Nanobody designs against a Roadblock/LAMTOR2 domain-containing protein from Sporadotrichida

Target sequence: MLKPKSVKRILERGMGPNIHNVVLFSNIEGSIIAKAGKDDKVHSQAAVLANICHEYIEFGTEAFKNNSLQTLFISTDHVQYIAKPVYNLILCFICSKDANLGLIRSKLEVMAECLKEGLDEIKEHLVTYQ

Starting nanobody, numbered sequentially along the chain: QVQLVESGGGSVQPGESLRLSCQASGRNSNLYSMAWYRQAPGKQRELVARIYIDGIEIYGDSAWGRFTISRDNTRNTVYLQMTSLNVEDTAVYYCNGLRPNPERPGGFISYWGRGTQVTVSS

Structure prediction before any mutation:
Amino acid sequence: MLKPKSVKRILERGMGPNIHNVVLFSNIEGSIIAKAGKDDKVHSQAAVLANICHEYIEFGTEAFKNNSLQTLFISTDHVQYIAKPVYNLILCFICSKDANLGLIRSKLEVMAECLKEGLDEIKEHLVTYQ
Amino acid sequence: QVQLVESGGGSVQPGESLRLSCQASGRNSNLYSMAWYRQAPGKQRELVARIYIDGIEIYGDSAWGRFTISRDNTRNTVYLQMTSLNVEDTAVYYCNGLRPNPERPGGFISYWGRGTQVTVSS
């Protein structure tokens, strides 16, 4: 069963050079579920990302009936992001501008699968009791 | 009513570059964000890149590292610089623009161009 401390430990494995934070947040409200890293500005960054992801999802649902959000590579003046949906959550790496997002993408994909497996265990338990 | 007109499509060989442009015109053509989408035969339309008025850039998986989006807010024009093209990049490329919906806070009004064909073949 995936517990909050287990999620944080999974995110911590993604930390490395040029990675400021690894964050898992709700795409509905932008609340942080778990985070790794030292930067305290992660809350405002997660809110910005949630707005971007919400816009992308709303547009895709309305215009294309596309129900999957692809991996997004986001560039700003100061940092880069790579974000991927995991069910109704968003997994995001917040990185320096000189980060190699191609290499960090590999970490993100492995981590996303690990989180997906843990969330599947939770879903099976919830369905069983309901 | 906002109108989006794409230009710059064409036929090129693998490894070559191409630059697309899209100009927004009409009333309220100062768009919040502008984007390029593409649709290859038999595939769903996918995001290539999006750029916001404040300069934030978003790239889809297929474009990252090879394509660059930019915009000229004084001309209401968005550009897509495509490099290292391969045959999988063959598609119709569509310009998209979003304007905040004044009647629904947090919602958007979406505009689409008619598309420009890009063909990459050896």

None of these binders was made or assayed; all structures and binding effects were computed.

Design 1. Glu57Arg+Tyr59Gly was a far poorer predicted binder than the starting nanobody, the initial running best. Both original CDR2 residues had formed backbone-to-backbone hydrogen bonds with the target, Glu57 with Ser75 and Tyr59 with Phe73. The edited binder could not be placed reliably. A flexible glycine may have loosened this pairing, although its effect could not be separated from that of the arginine.

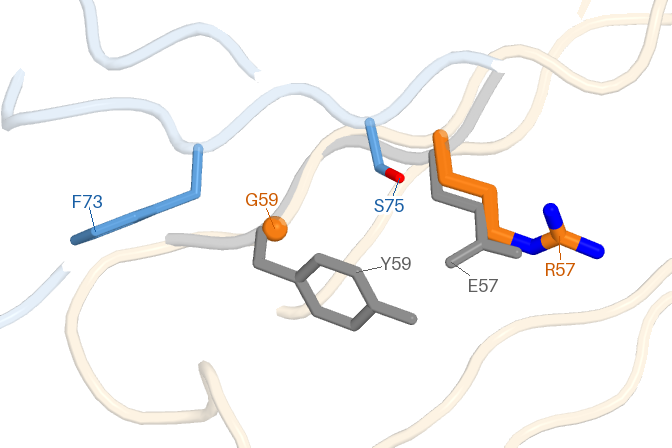
Glu57Arg+Tyr59Gly beside target Phe73 and Ser75, with old side chains in gray, new ones in orange and target residues in blue. The close-ups each come from a single predicted structure, whose polar contacts are dashed; the discussion ignores those that don't recur across predictions.

Design 2. For Tyr52Trp+Leu98Phe, the predicted effect was strongly negative. Binder Tyr52 in CDR2 had hydrogen-bonded to and rested against target Glu55, while Leu98 in CDR3 lay against the target's helical Glu55 and Phe59. No dependable complex emerged with the larger rings. Crowding at the helix or loss of the tyrosine hydroxyl could have been responsible.

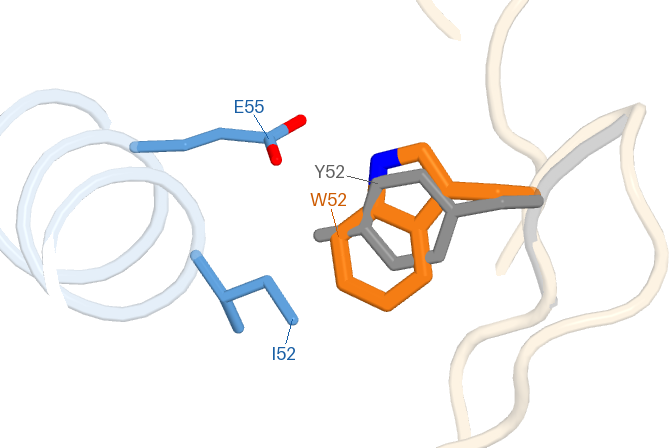
Tyr52Trp overlaid on the earlier pose, near target Ile52 and Glu55.

Design 3. Leu98Gly+Gly107Val, both in CDR3, gave a much poorer predicted binder. Leu98 had covered target Glu55 and Phe59, whereas Gly107 only grazed target Glu58. The new binding arrangement was uncertain. Removing the leucine side chain plausibly left a gap over the helix, and valine may have restricted the loop's shape.

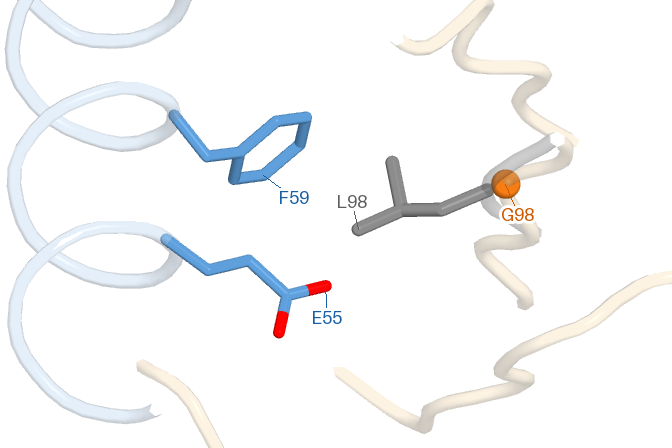
Leu98Gly superimposed on the earlier pose, with target Glu55 and Phe59.

Design 4. Tyr52Phe+Glu57Ile had a large negative predicted effect. Phenylalanine kept the ring of binder Tyr52 but lacked the hydroxyl for a hydrogen bond to target Glu55. Binder Glu57 had held target Ser75 through its backbone, which isoleucine could in principle also do. That made the missing hydroxyl a reasonable suspect, but the modelled complex was too uncertain to confirm it.

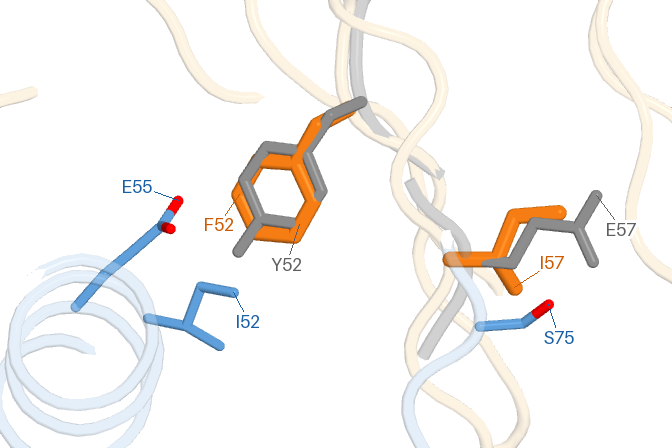
Tyr52Phe+Glu57Ile laid over the earlier pose, beside target Ile52, Glu55 and Ser75.

Design 5. With Ile56Ala+Asn96Ser, the nanobody became a far poorer predicted binder. Ile56 in CDR2 had leaned on target Thr76, and Asn96 in CDR3 had just reached target Phe59. Both edits shortened side chains, which may have removed useful packing surface, but no trustworthy placement was obtained.

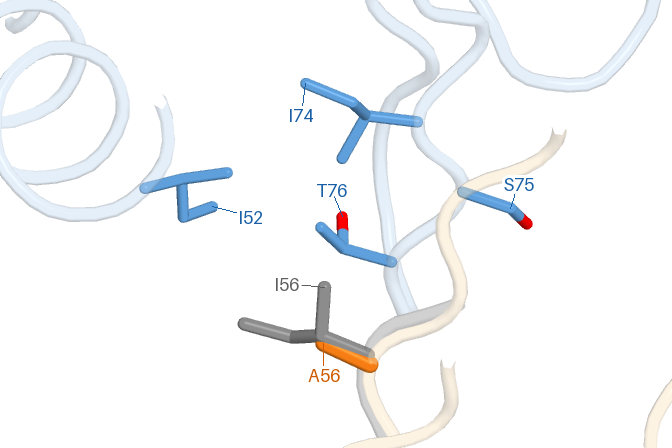
Ile56Ala mapped onto the earlier pose, among target Ile52, Ile74, Ser75 and Thr76.

Design 6. Ile58Val+Glu103Asp was a better predicted binder and became the running best, with both edits carried forward. In CDR2, Ile58 had contacted target Ile52, Leu72 and Ile74; valine kept the two strand residues, Leu72 and Ile74, and released Ile52. CDR3 position 103 had no lasting target contact before or after. The smaller beta-branched side chain may have sat more comfortably on this hydrophobic patch, though neither edit was tried alone.

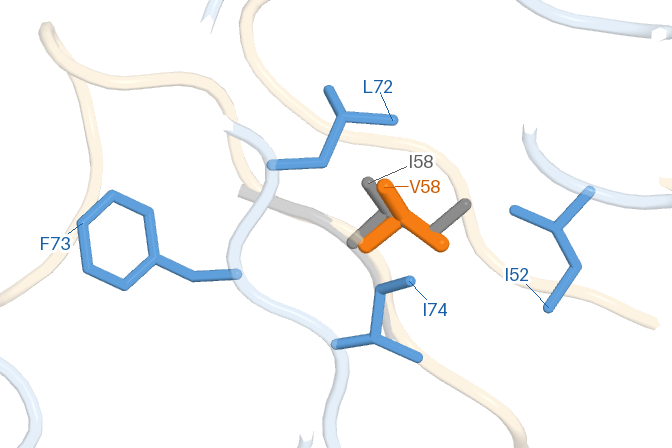
Ile58Val with target Ile52, Leu72, Phe73 and Ile74.

Design 7. The predicted effect of Arg50Lys+Leu98Phe was strongly negative. Binder Arg50 in CDR2 had only brushed target Glu55, while Leu98 sat against target Glu55 and Phe59. The new contacts could not be established. Phe98 had also been part of design 2, suggesting that a rigid ring fitted this site less well than leucine, although each case included a second edit.

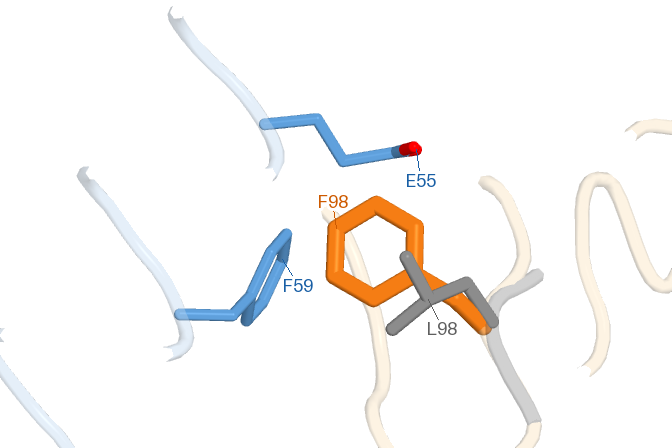
Leu98Phe overlaid on the earlier pose, next to target Glu55 and Phe59.

Design 8. Arg50Lys+Tyr59Phe left predicted binding about unchanged and was not carried forward. Lys50 turned a marginal contact with target Glu55 into a salt bridge, and binder Phe59 preserved the backbone bond to target Phe73. However, binder Leu98 and Ser110 both lost their packing against target Phe59, which may have offset the new charge pair. Lysine's tolerance here also pointed toward Leu98Phe as the likelier problem in design 7.

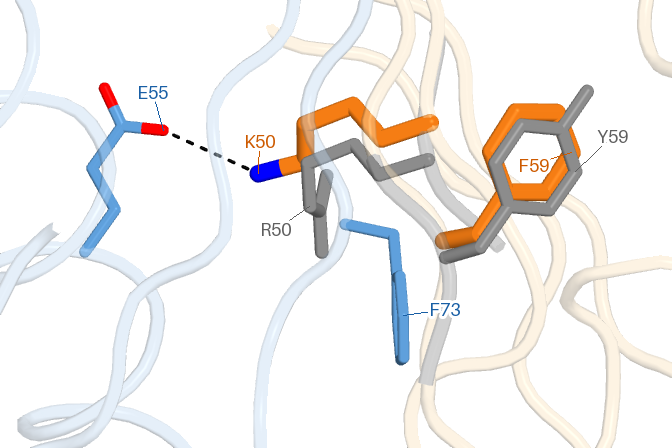
Arg50Lys+Tyr59Phe with target Glu55 and Phe73.

Design 9. Ser29Ala+Tyr32His had a positive predicted effect, and both CDR1 edits joined Val58 and Asp103 in the running best. Position 29 still made no persistent target contact, and histidine, like tyrosine, only skimmed target Glu55. The edited residues' own contacts therefore did not explain the gain. Elsewhere, binder Asn96 settled against target Phe59, possibly through a small adjustment of the neighboring loops.

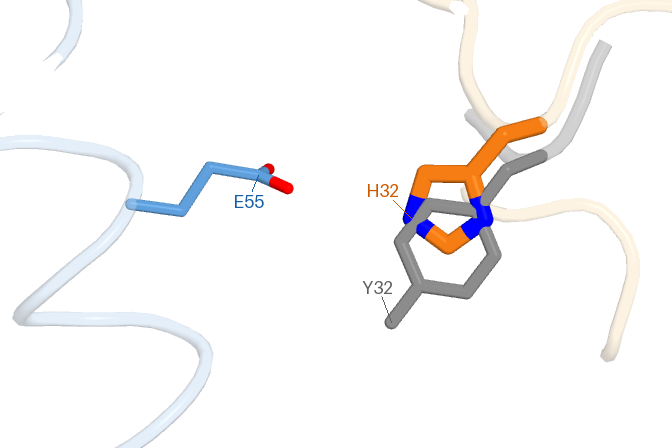
Tyr32His near target Glu55.

Design 10. Gly55Ser+Leu98Tyr produced a poorer predicted binder than the new running best. Binder position 55 in CDR2 stayed at the fringe of target Ser75. Tyr98 retained leucine's contacts with target Glu55 and Phe59 and added a hydrogen bond to Glu55, but framework Asp61 lost its backbone hydrogen bond to target Gln70. Accommodating the ring or replacing the glycine may have shifted the binder enough to outweigh the added bond.

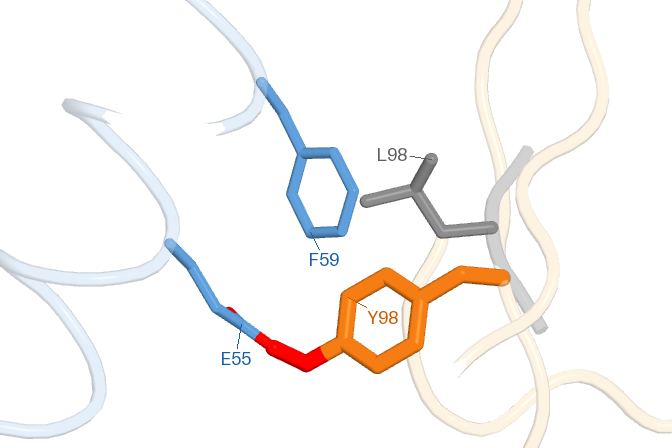
Leu98Tyr beside target Glu55 and Phe59.

Design 11. Tyr52Leu+Tyr59Lys was a much poorer predicted binder. In the running best, Tyr52 lay against target Ile52 and Glu55 and hydrogen-bonded to the latter, while Tyr59 paired with the backbone of target Phe73. The variant had no reliably defined position on the target. Leucine could not supply the side-chain hydrogen bond, and lysine may have supported the paired backbone less well than an aromatic residue.

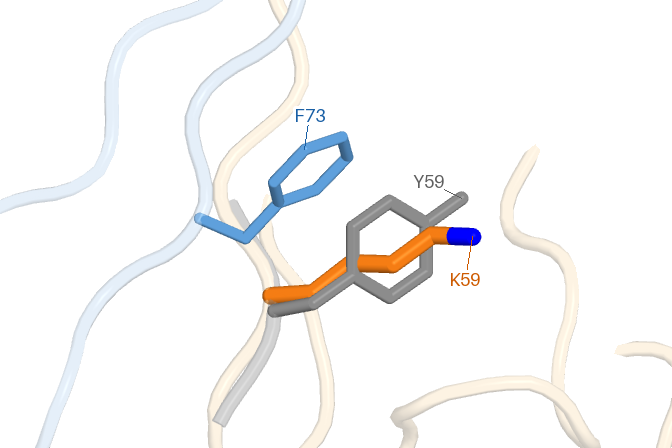
Tyr59Lys next to target Phe73.

Design 12. For Tyr52Ile+Glu57Leu, the predicted effect was large and negative. The binder's new isoleucine still touched target Ile52 but gave up both the packing and the hydrogen bond with target Glu55. Leu57 maintained the backbone bond to target Ser75. In the framework, Tyr37 came away from target Phe59, and Asp61 lost its contacts with target Gln70 and Phe73. The pattern suggested that Tyr52 helped seat the wider interface, although Leu57 could have contributed to the loss.

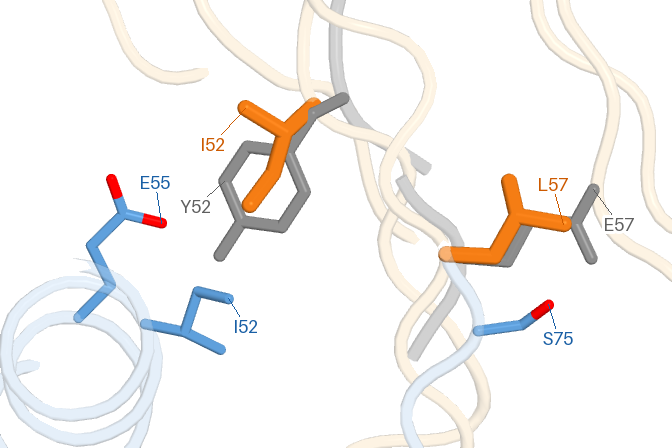
Tyr52Ile+Glu57Leu with target Ile52, Glu55 and Ser75.

Design 13. Val58Leu+Asp103Glu made a far poorer predicted binder. Leu58 kept target Ile74 but exchanged valine's contact with target Leu72 for one with target Ile52, and binder Asp61 no longer rested on target Phe73. Position 103, restored to glutamate, still lacked a stable contact. As in design 6, the shorter side chain at 58 seemed to suit the strand better, but position 103 changed in both comparisons.

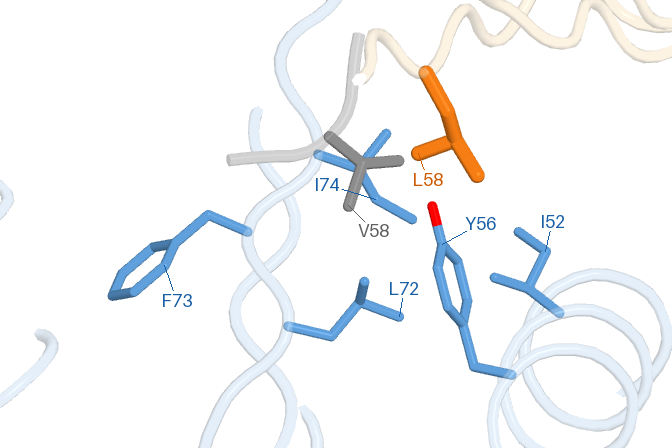
Val58Leu among target Ile52, Tyr56, Leu72, Phe73 and Ile74.

Design 14. The predicted effect of Arg50Asp+Phe108Leu was strongly negative. Binder Arg50 had lightly touched target Glu55 and Phe59; aspartate instead hydrogen-bonded to and packed against target Tyr56. In CDR3, Phe108 had pressed on target Glu55, whereas leucine made only glancing contact with Glu55 and Phe59. Framework Tyr37, Leu47 and Asp61 lost contacts with target Phe59, Gln70 and Phe73, respectively. A negative charge near Glu55 and the loss of a broad ring were both plausible causes.

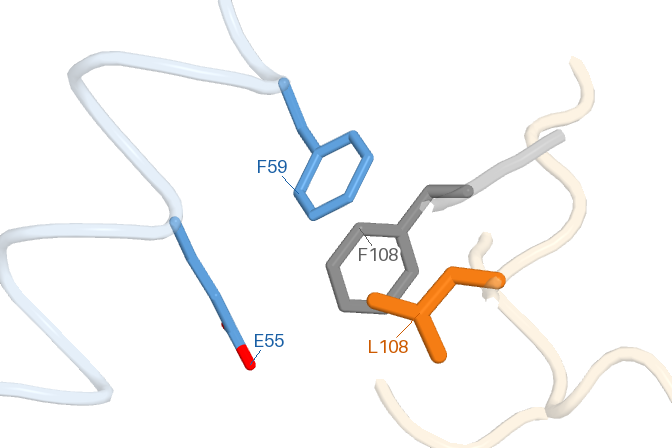
Phe108Leu near target Glu55 and Phe59.

Design 15. Ile56Leu+Tyr59Trp yielded a much poorer predicted binder. Binder Ile56 had contacted target Thr76, and Tyr59 had bonded to the backbone of target Phe73. No convincing arrangement was found for their replacements. Losing beta branching at 56 or adding bulk at 59 may have disturbed the stretch of CDR2 that ran along the target strand.

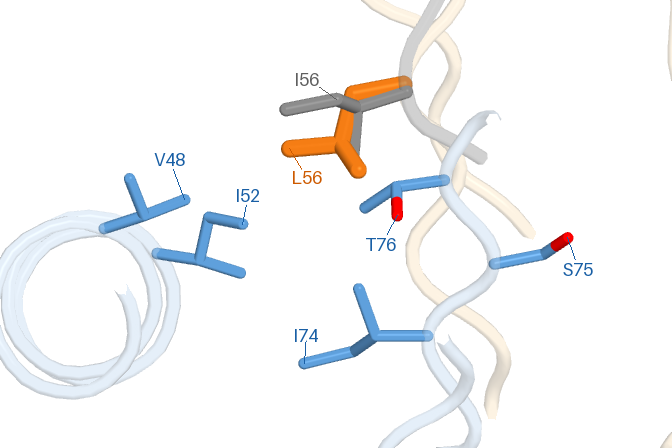
Ile56Leu superimposed on the earlier pose, with target Val48, Ile52, Ile74, Ser75 and Thr76.

Design 16. Leu98Pro+Phe108Ile had a strongly negative predicted effect. Both original CDR3 residues had lain against target Glu55, with Leu98 also meeting target Phe59. The edited complex was too uncertain to read contacts from. Proline may have distorted the loop's backbone, while isoleucine offered less surface than the phenyl ring.

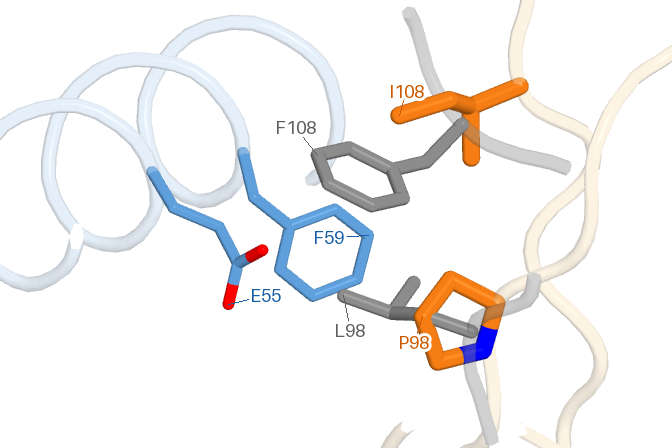
Leu98Pro+Phe108Ile laid over the earlier pose, beside target Glu55 and Phe59.

The best overall was design 9, carrying Ser29Ala+Tyr32His+Ile58Val+Glu103Asp. It was a far better predicted binder than the starting nanobody, and its interface was modelled with confidence.

Final sequence: QVQLVESGGGSVQPGESLRLSCQASGRNANLHSMAWYRQAPGKQRELVARIYIDGIEVYGDSAWGRFTISRDNTRNTVYLQMTSLNVEDTAVYYCNGLRPNPDRPGGFISYWGRGTQVTVSS

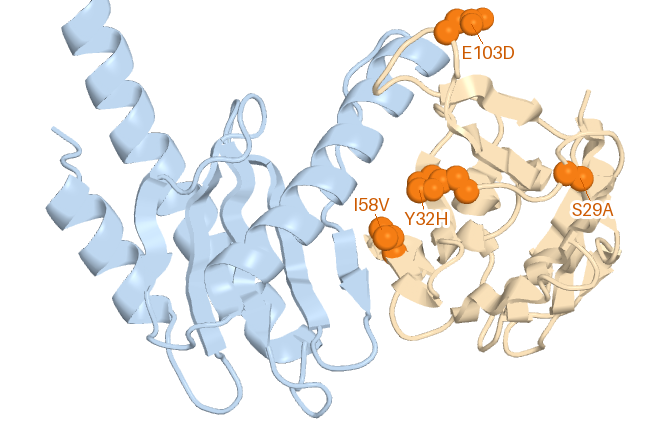
The whole final complex, with the target in pale blue, the binder in pale orange and side chains that differ from the start as orange spheres.

The predictions favored a binder that engaged both the target's strand and its helical surface. Along the strand, binder Glu57, Tyr59 and Asp61 paired through their backbones with target Ser75, Phe73 and Thr71. Beta-branched hydrophobic residues were favored alongside them: Ile56 against target Thr76, and the compact Val58 against target Leu72 and Ile74. Binder position 59 appeared to accept tyrosine or phenylalanine.

On the helix, the predictions favored binder Tyr52, with a ring and a hydroxyl for target Glu55, a medium aliphatic Leu98 over target Glu55 and Phe59, and an aromatic Phe108. Framework aromatics completed the interface, with Tyr37 and Trp112 on target Phe59 and Phe64, and Trp64 on target Phe73, Leu101 and Gly102, though these were never varied.

The predictions disfavored designs that replaced binder Tyr52, Ile56, Leu98 or Phe108, or that put aspartate at 50, leucine at 58, or glycine, lysine or tryptophan at 59. Designs replacing Glu57 also fared badly, always alongside an edit at 52 or 59. Because every edit came in a pair, these preferences remained inferences. A new hydrogen bond or salt bridge did not improve predicted binding when contacts elsewhere were lost.